Biochemist: The target is a bacterial peroxiredoxin: MTQTSSSVAGAGAAGLRGKKLGVLLATAPASSNFAPVVALLSTALEEGLSVYLYCIDDGVRCAGTAELQALKARGLNLFACAYGAHRRHIAVDETAAFSGLTVVSDLIAGTDTFIAFT

The starting nanobody is: QVQLVESGGGLAKPGGSLRLSCVATGTISSDYAMGWYRQAPGKDRELVAEIKSDGSTNYADSVKGRFTISRDDAKNAVYLQMSDLKSEDTAVYYCNIKQKEKLFSEEYPISYWGQGTRVTVSS

Folding the sequences together gives this model.
Amino acid sequence: MTQTSSSVAGAGAAGLRGKKLGVLLATAPASSNFAPVVALLSTALEEGLSVYLYCIDDGVRCAGTAELQALKARGLNLFACAYGAHRRHIAVDETAAFSGLTVVSDLIAGTDTFIAFT
Amino acid sequence: QVQLVESGGGLAKPGGSLRLSCVATGTISSDYAMGWYRQAPGKDRELVAEIKSDGSTNYADSVKGRFTISRDDAKNAVYLQMSDLKSEDTAVYYCNIKQKEKLFSEEYPISYWGQGTRVTVSS
């Protein structure tokens, strides 16, 4: 039972390690997007990818969730839109790195795969 | 990523002193600004003091002459020496670092915040 995970992980580590995944999340935690994004990020981290999430618009509300904070502790690079937080009267805090849209352009250009959830 | 660890908050009497500390860990650029903001109940968060990489400082008018900010570049730390404390200094104090980062190709401005440390000044 455990042999398949070990064999696949070894091959997966050689094929996926160092690959970069960028994700944009524009919707709130209550949106049907949230669970799939968490699952995608969790799986990507397990496979040894470098994982980047940018929370924009209503997605800024996701940054402080227990789910994303647990992923941050596992190595997720978690960013949030400072402007989006300001407009929503959300205090900037320790849950994410706060910046503007320049980070998004760099993520699109620099990651191997970039996926937006809007 | 940068994490900020704050310490030194607590209870003080009017006229007393406290020293806040904040240590930044992670990927720290050579050209960063660190500082302290505070938020009292029912008020907006406000800048208290900031110190840039060249050593230049900026203080809120309400704390000039009473508070002194300093940095220790070897530890990536910033300190706020608070003297002659007054009741209006009661607030949660937040450490902040502002720097430019480069993930792949271009630098971008980014900021990180601490959890905050409570300062209470009361008789």

Structural biologist: All structures and binding effects here are predicted, not measured.

Biochemist: Numbering sequentially along each chain, what does p.Ile110Pro do in the binder's CDR3 loop?

Structural biologist: It is predicted to be very damaging. Ile110 rests against target Phe79, Ala97 and Ser99, and with proline the binder cannot be reliably placed. Proline probably covers less surface and distorts the backbone.

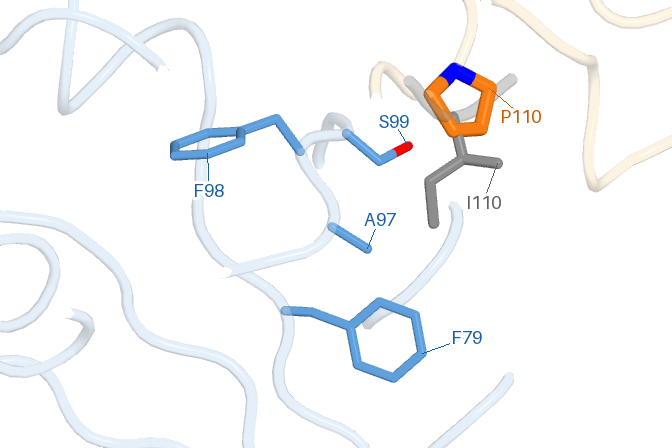
p.Ile110Pro overlaid on the parent pose, with the old side chain gray, the new orange, and target Phe79, Ala97 and Ser99 blue. These views use one predicted model apiece and draw its polar contacts as dashes; the text follows the consensus of the predictions, so the two can differ.

Biochemist: What about p.Leu103Arg + p.Phe104Tyr + p.Tyr108Asn, also in CDR3?

Structural biologist: Computed binding drops sharply, leaving no dependable pose. Originally, binder Leu103 and Phe104 meet target Tyr52 and Leu107, while Tyr108 covers target Phe79, Thr102 and Val103. More polar replacements may suit this largely hydrophobic surface poorly.

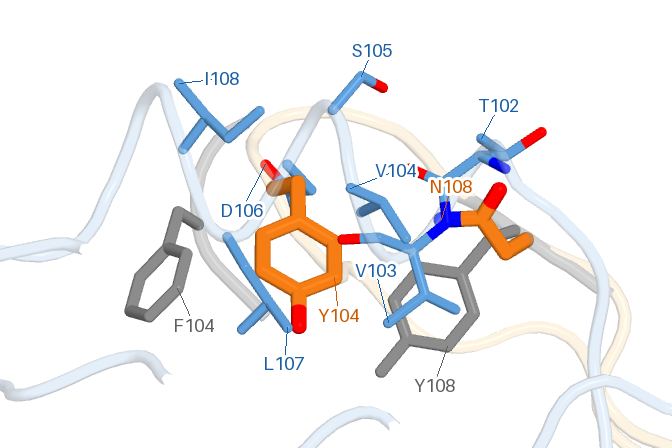
p.Phe104Tyr + p.Tyr108Asn overlaid on the parent pose, near target Thr102, Val103, Asp106 and Leu107.

Biochemist: And p.Leu103Ile + p.Phe104Leu + p.Ser105Arg?

Structural biologist: This design is predicted to bind more tightly and becomes the parent sequence. Ile103 keeps target Tyr52 and trades Leu107 for Phe79, while Leu104 retains most of phenylalanine's contacts. Arg105 replaces serine's side-chain hydrogen bond to target Asp106 with a salt bridge, keeping the backbone bond. That charge pairing plausibly helps, though no substitution is tested alone.

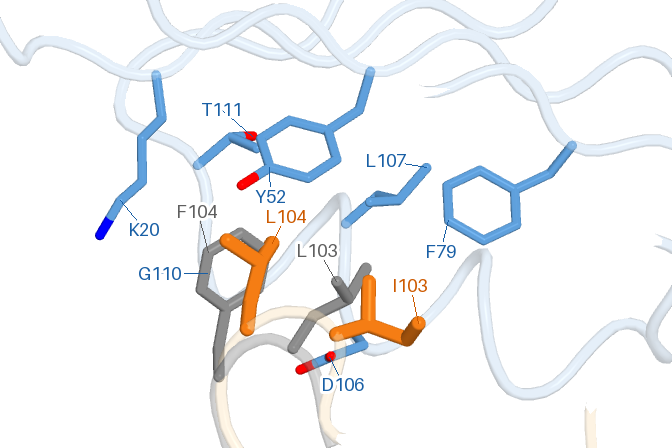
p.Leu103Ile + p.Phe104Leu beside target Tyr52, Phe79 and Leu107.

Biochemist: How does p.Ser111Phe fare?

Structural biologist: Predicted affinity is much lower. Either residue makes a backbone hydrogen bond with target Phe98, but binder Pro109 loses its bond to target Ser99. The contacts hardly explain so large a drop.

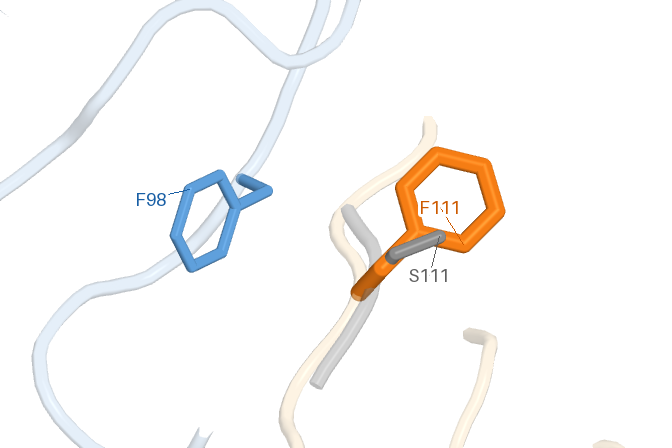
p.Ser111Phe beside target Phe98.

Biochemist: What happens with p.Tyr108His + p.Ser111Gly + p.Tyr112Glu?

Structural biologist: The modelled interaction gets weaker. His108 adds hydrogen bonds to target Thr102 and Asp106, while Gly111 and Glu112 preserve contacts with target Phe98 and Ala97. Binder Pro109 loses its hydrogen bond. Glycine's flexibility or glutamate's charge might outweigh the new bonds.

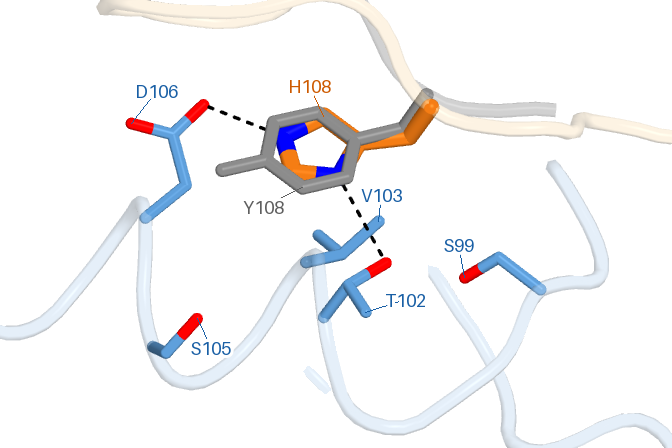
p.Tyr108His near target Thr102, Val103 and Asp106.

Biochemist: And p.Ile103Asp + p.Leu104Phe + p.Arg105Asp?

Structural biologist: This design is predicted to bind far more weakly, and its placement is uncertain. Aspartate replaces both the isoleucine against target Tyr52 and Phe79 and the arginine paired with target Asp106. Buried charge and repulsion are likelier causes than phenylalanine, which the starting binder accommodates.

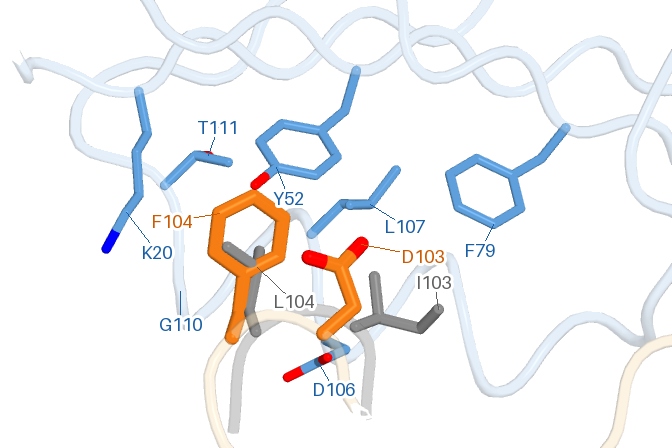
p.Ile103Asp + p.Leu104Phe overlaid on the parent pose, near target Tyr52, Phe79 and Asp106.

Biochemist: What does p.Pro109Leu do?

Structural biologist: Computed binding goes down. Proline's backbone hydrogen-bonds to target Ser99, whereas leucine only grazes target Phe98 and Ser99. Proline's rigidity may help shape the loop.

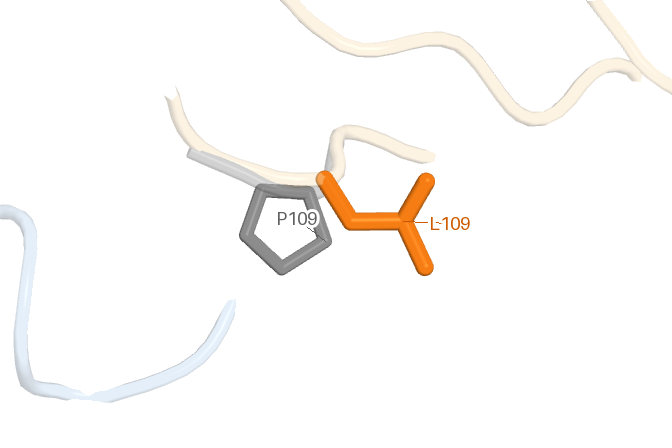
A close-up of p.Pro109Leu.

Biochemist: What about p.Tyr108His alone?

Structural biologist: It is predicted to be advantageous and joins the parent sequence. Histidine keeps tyrosine's packing against target Thr102, Val103 and Asp106, and adds hydrogen bonds to Thr102 and Asp106. Its smaller, polar ring seems to match those partners. Binder Pro109 loses its hydrogen bond here too, so that bond appears dispensable. The earlier combined design's decline therefore points to p.Ser111Gly, p.Tyr112Glu or both.

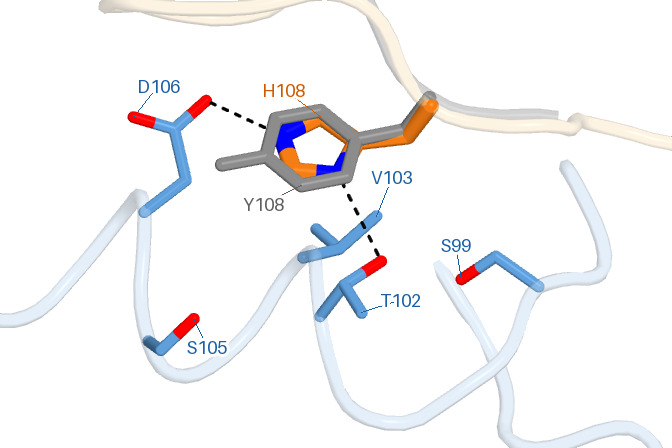
p.Tyr108His beside target Ser99, Thr102, Val103 and Asp106.

Biochemist: How about p.Leu104Trp + p.His108Arg + p.Tyr112Ile?

Structural biologist: Predicted affinity falls steeply, and no convincing complex emerges. Leu104 nestles among target Lys20, Tyr52, Leu107 and Gly110, where tryptophan may be too large. Arginine may miss histidine's hydrogen bonds, and isoleucine replaces the ring against target Ala97. Their effects cannot be separated.

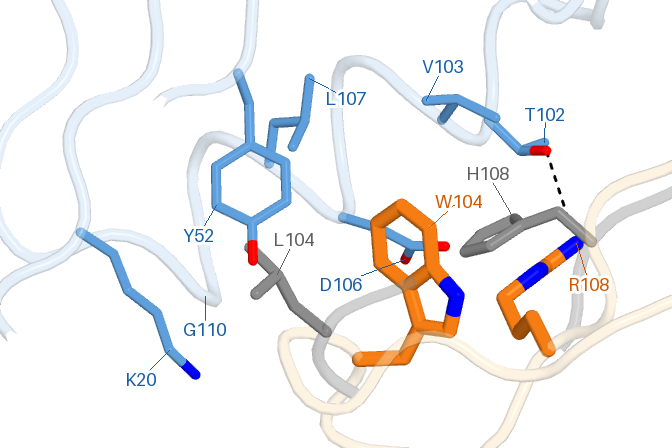
p.Leu104Trp + p.His108Arg near target Tyr52, Thr102, Asp106 and Leu107.

Biochemist: And p.Leu104Lys + p.Arg105His + p.Tyr112Leu?

Structural biologist: The modelled interaction becomes much weaker, with no trustworthy pose. Lysine would put positive charge in leucine's niche beside target Lys20, and mostly neutral histidine would probably forfeit the salt bridge to target Asp106. The effect of exchanging the tyrosine on target Ala97 is unclear.

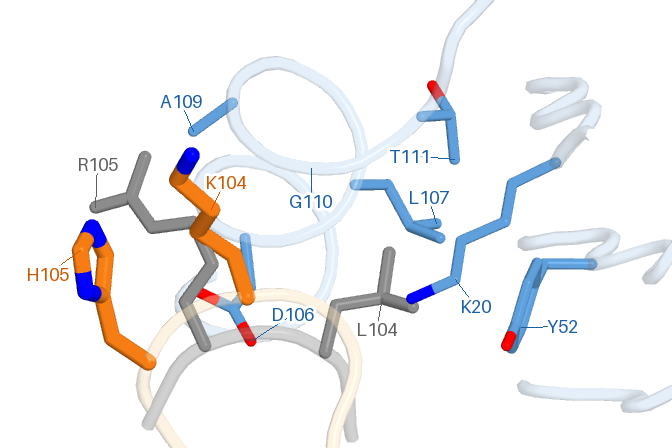
p.Leu104Lys + p.Arg105His near target Lys20, Tyr52 and Asp106.

Biochemist: What comes of p.His108Leu?

Structural biologist: It is predicted to be severely damaging, and the binding arrangement is unresolved. Leucine's side chain cannot hydrogen-bond to target Thr102 or Asp106 and lacks the flat ring that histidine and tyrosine share. Hydrophobicity alone seems insufficient here.

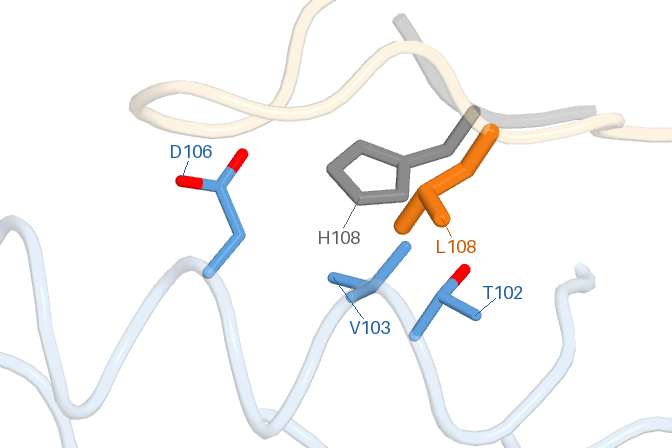
p.His108Leu overlaid on the parent pose, beside target Thr102, Val103 and Asp106.

Biochemist: What about p.Arg105Asp + p.His108Tyr + p.Ile110Thr?

Structural biologist: Computed binding goes far down, without a reliable pose. Aspartate probably repels arginine's former partner, target Asp106, and tyrosine undoes the histidine gain. Threonine also offers less hydrophobic surface than isoleucine to target Phe79 and Ala97.

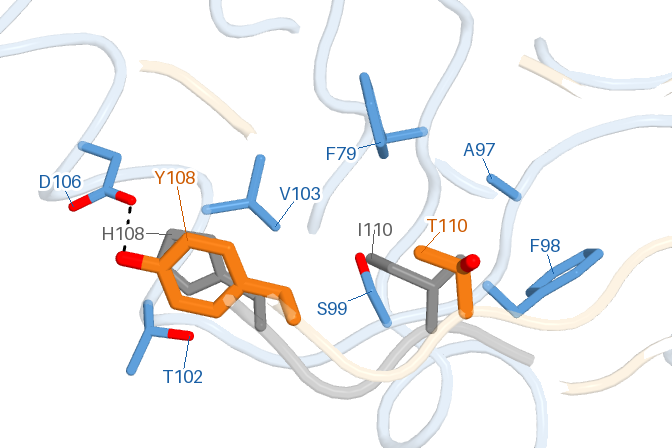
p.His108Tyr + p.Ile110Thr near target Phe79, Ala97, Thr102 and Asp106.

Biochemist: And p.Glu106Val + p.Ile110Phe + p.Tyr112Phe?

Structural biologist: Predicted affinity is far lower. Binder Val106 leans on target Asp106, which glutamate only brushes. Phe110 adds target Ser99 and Val103 to isoleucine's contacts, and Phe112 stays on target Ala97. Binder Gln1 and Pro109 gain hydrogen bonds, while Arg105 loses touch with target Gly110. These mostly added contacts do not explain the decline.

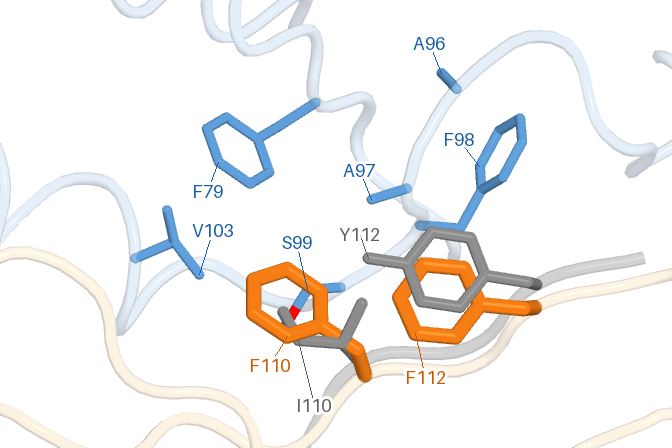
p.Ile110Phe + p.Tyr112Phe beside target Phe79, Ala97, Ser99 and Val103.

Biochemist: How does p.Arg105Ser + p.His108Tyr + p.Pro109Gly fare?

Structural biologist: It is predicted to bind much more weakly. The salt bridge to target Asp106 reverts to a hydrogen bond, packing against target Ala109 and Gly110 disappears, and tyrosine lacks histidine's hydrogen bonds. Glycine, like proline, scarcely reaches the target but may loosen the loop.

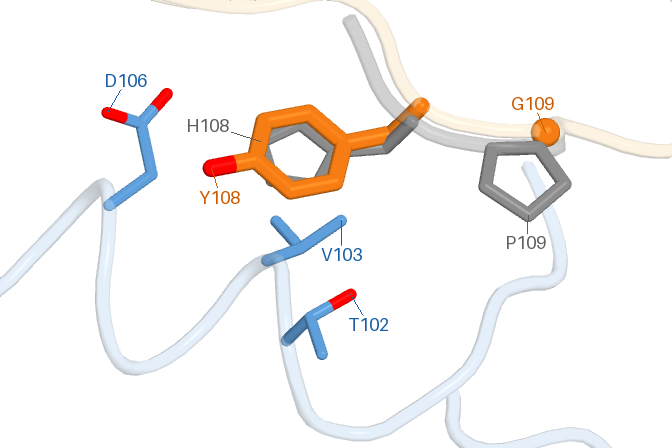
p.His108Tyr + p.Pro109Gly with target Thr102, Val103 and Asp106.

Biochemist: And p.Leu104Asp + p.Arg105Lys + p.Tyr112Phe?

Structural biologist: The modelled interaction weakens greatly, and the binder shifts. Asp104 loses leucine's packing against target Tyr52 and Leu107 and sits near the like-charged target Asp106, a plausible trigger. Lys105 makes no salt bridge, and Phe112 moves from target Ala97 to Gly75. Binder Gln1 and Glu101 gain contacts, but Arg45, His108 and Ser111 lose hydrogen bonds to target Val92, Thr102 and Phe98, respectively.

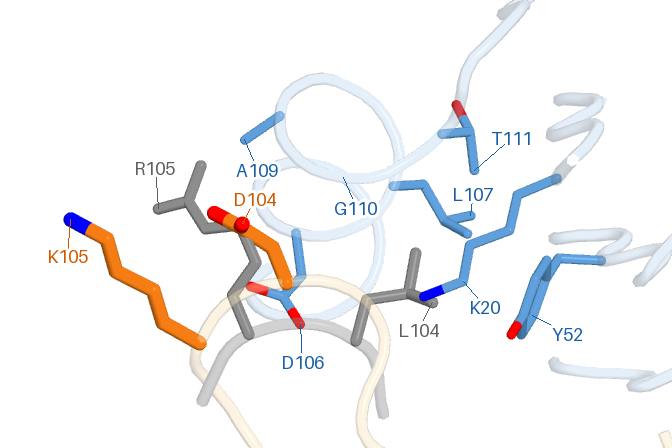
p.Leu104Asp + p.Arg105Lys near target Tyr52, Asp106, Ala109 and Gly110.

Biochemist: Which design is best overall?

Structural biologist: The one carrying p.Leu103Ile + p.Phe104Leu + p.Ser105Arg + p.Tyr108His. It is predicted to bind far more tightly than the starting nanobody, with a confidently modelled interface.

Its sequence is: QVQLVESGGGLAKPGGSLRLSCVATGTISSDYAMGWYRQAPGKDRELVAEIKSDGSTNYADSVKGRFTISRDDAKNAVYLQMSDLKSEDTAVYYCNIKQKEKILREEHPISYWGQGTRVTVSS

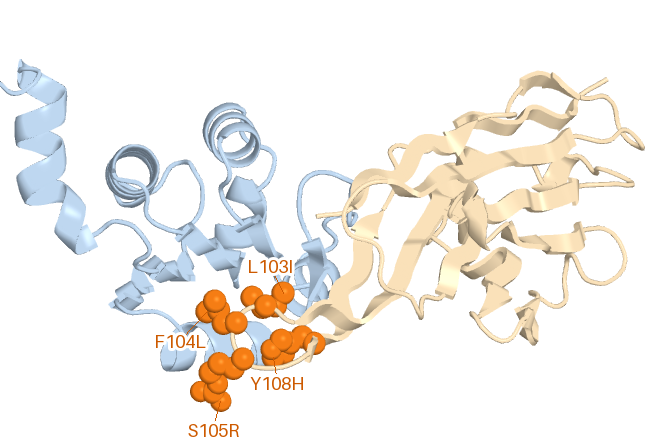
The final complex, with the target pale blue, the binder pale orange and the substituted side chains as orange spheres.

Biochemist: What does this target want from a binder?

Structural biologist: The predictions favor a CDR3 that combines hydrophobic packing with polar partners for target Asp106. Medium-sized aliphatic side chains at binder positions 103, 104 and 110 cover target Tyr52, Phe79 and Leu107. Binder Arg105 supplies the salt bridge, and His108, the only substitution to help on its own, hydrogen-bonds to target Thr102 and Asp106.

They also favor keeping binder Pro109, probably for loop shape, Ser111, whose backbone pairs with target Phe98, and Tyr112 against target Ala97. Framework Arg45, Trp113 and Gln115 contact the target's Val92 to Glu94 loop, though their importance is untested.

The predictions disfavor leucine at binder position 108 or 109, proline at 110 and phenylalanine at 111. Less certainly, since the evidence comes from combined substitutions, they argue against charge at 103 or 104, an acid at 105, and oversized rings such as tryptophan at 104 or phenylalanine at 110.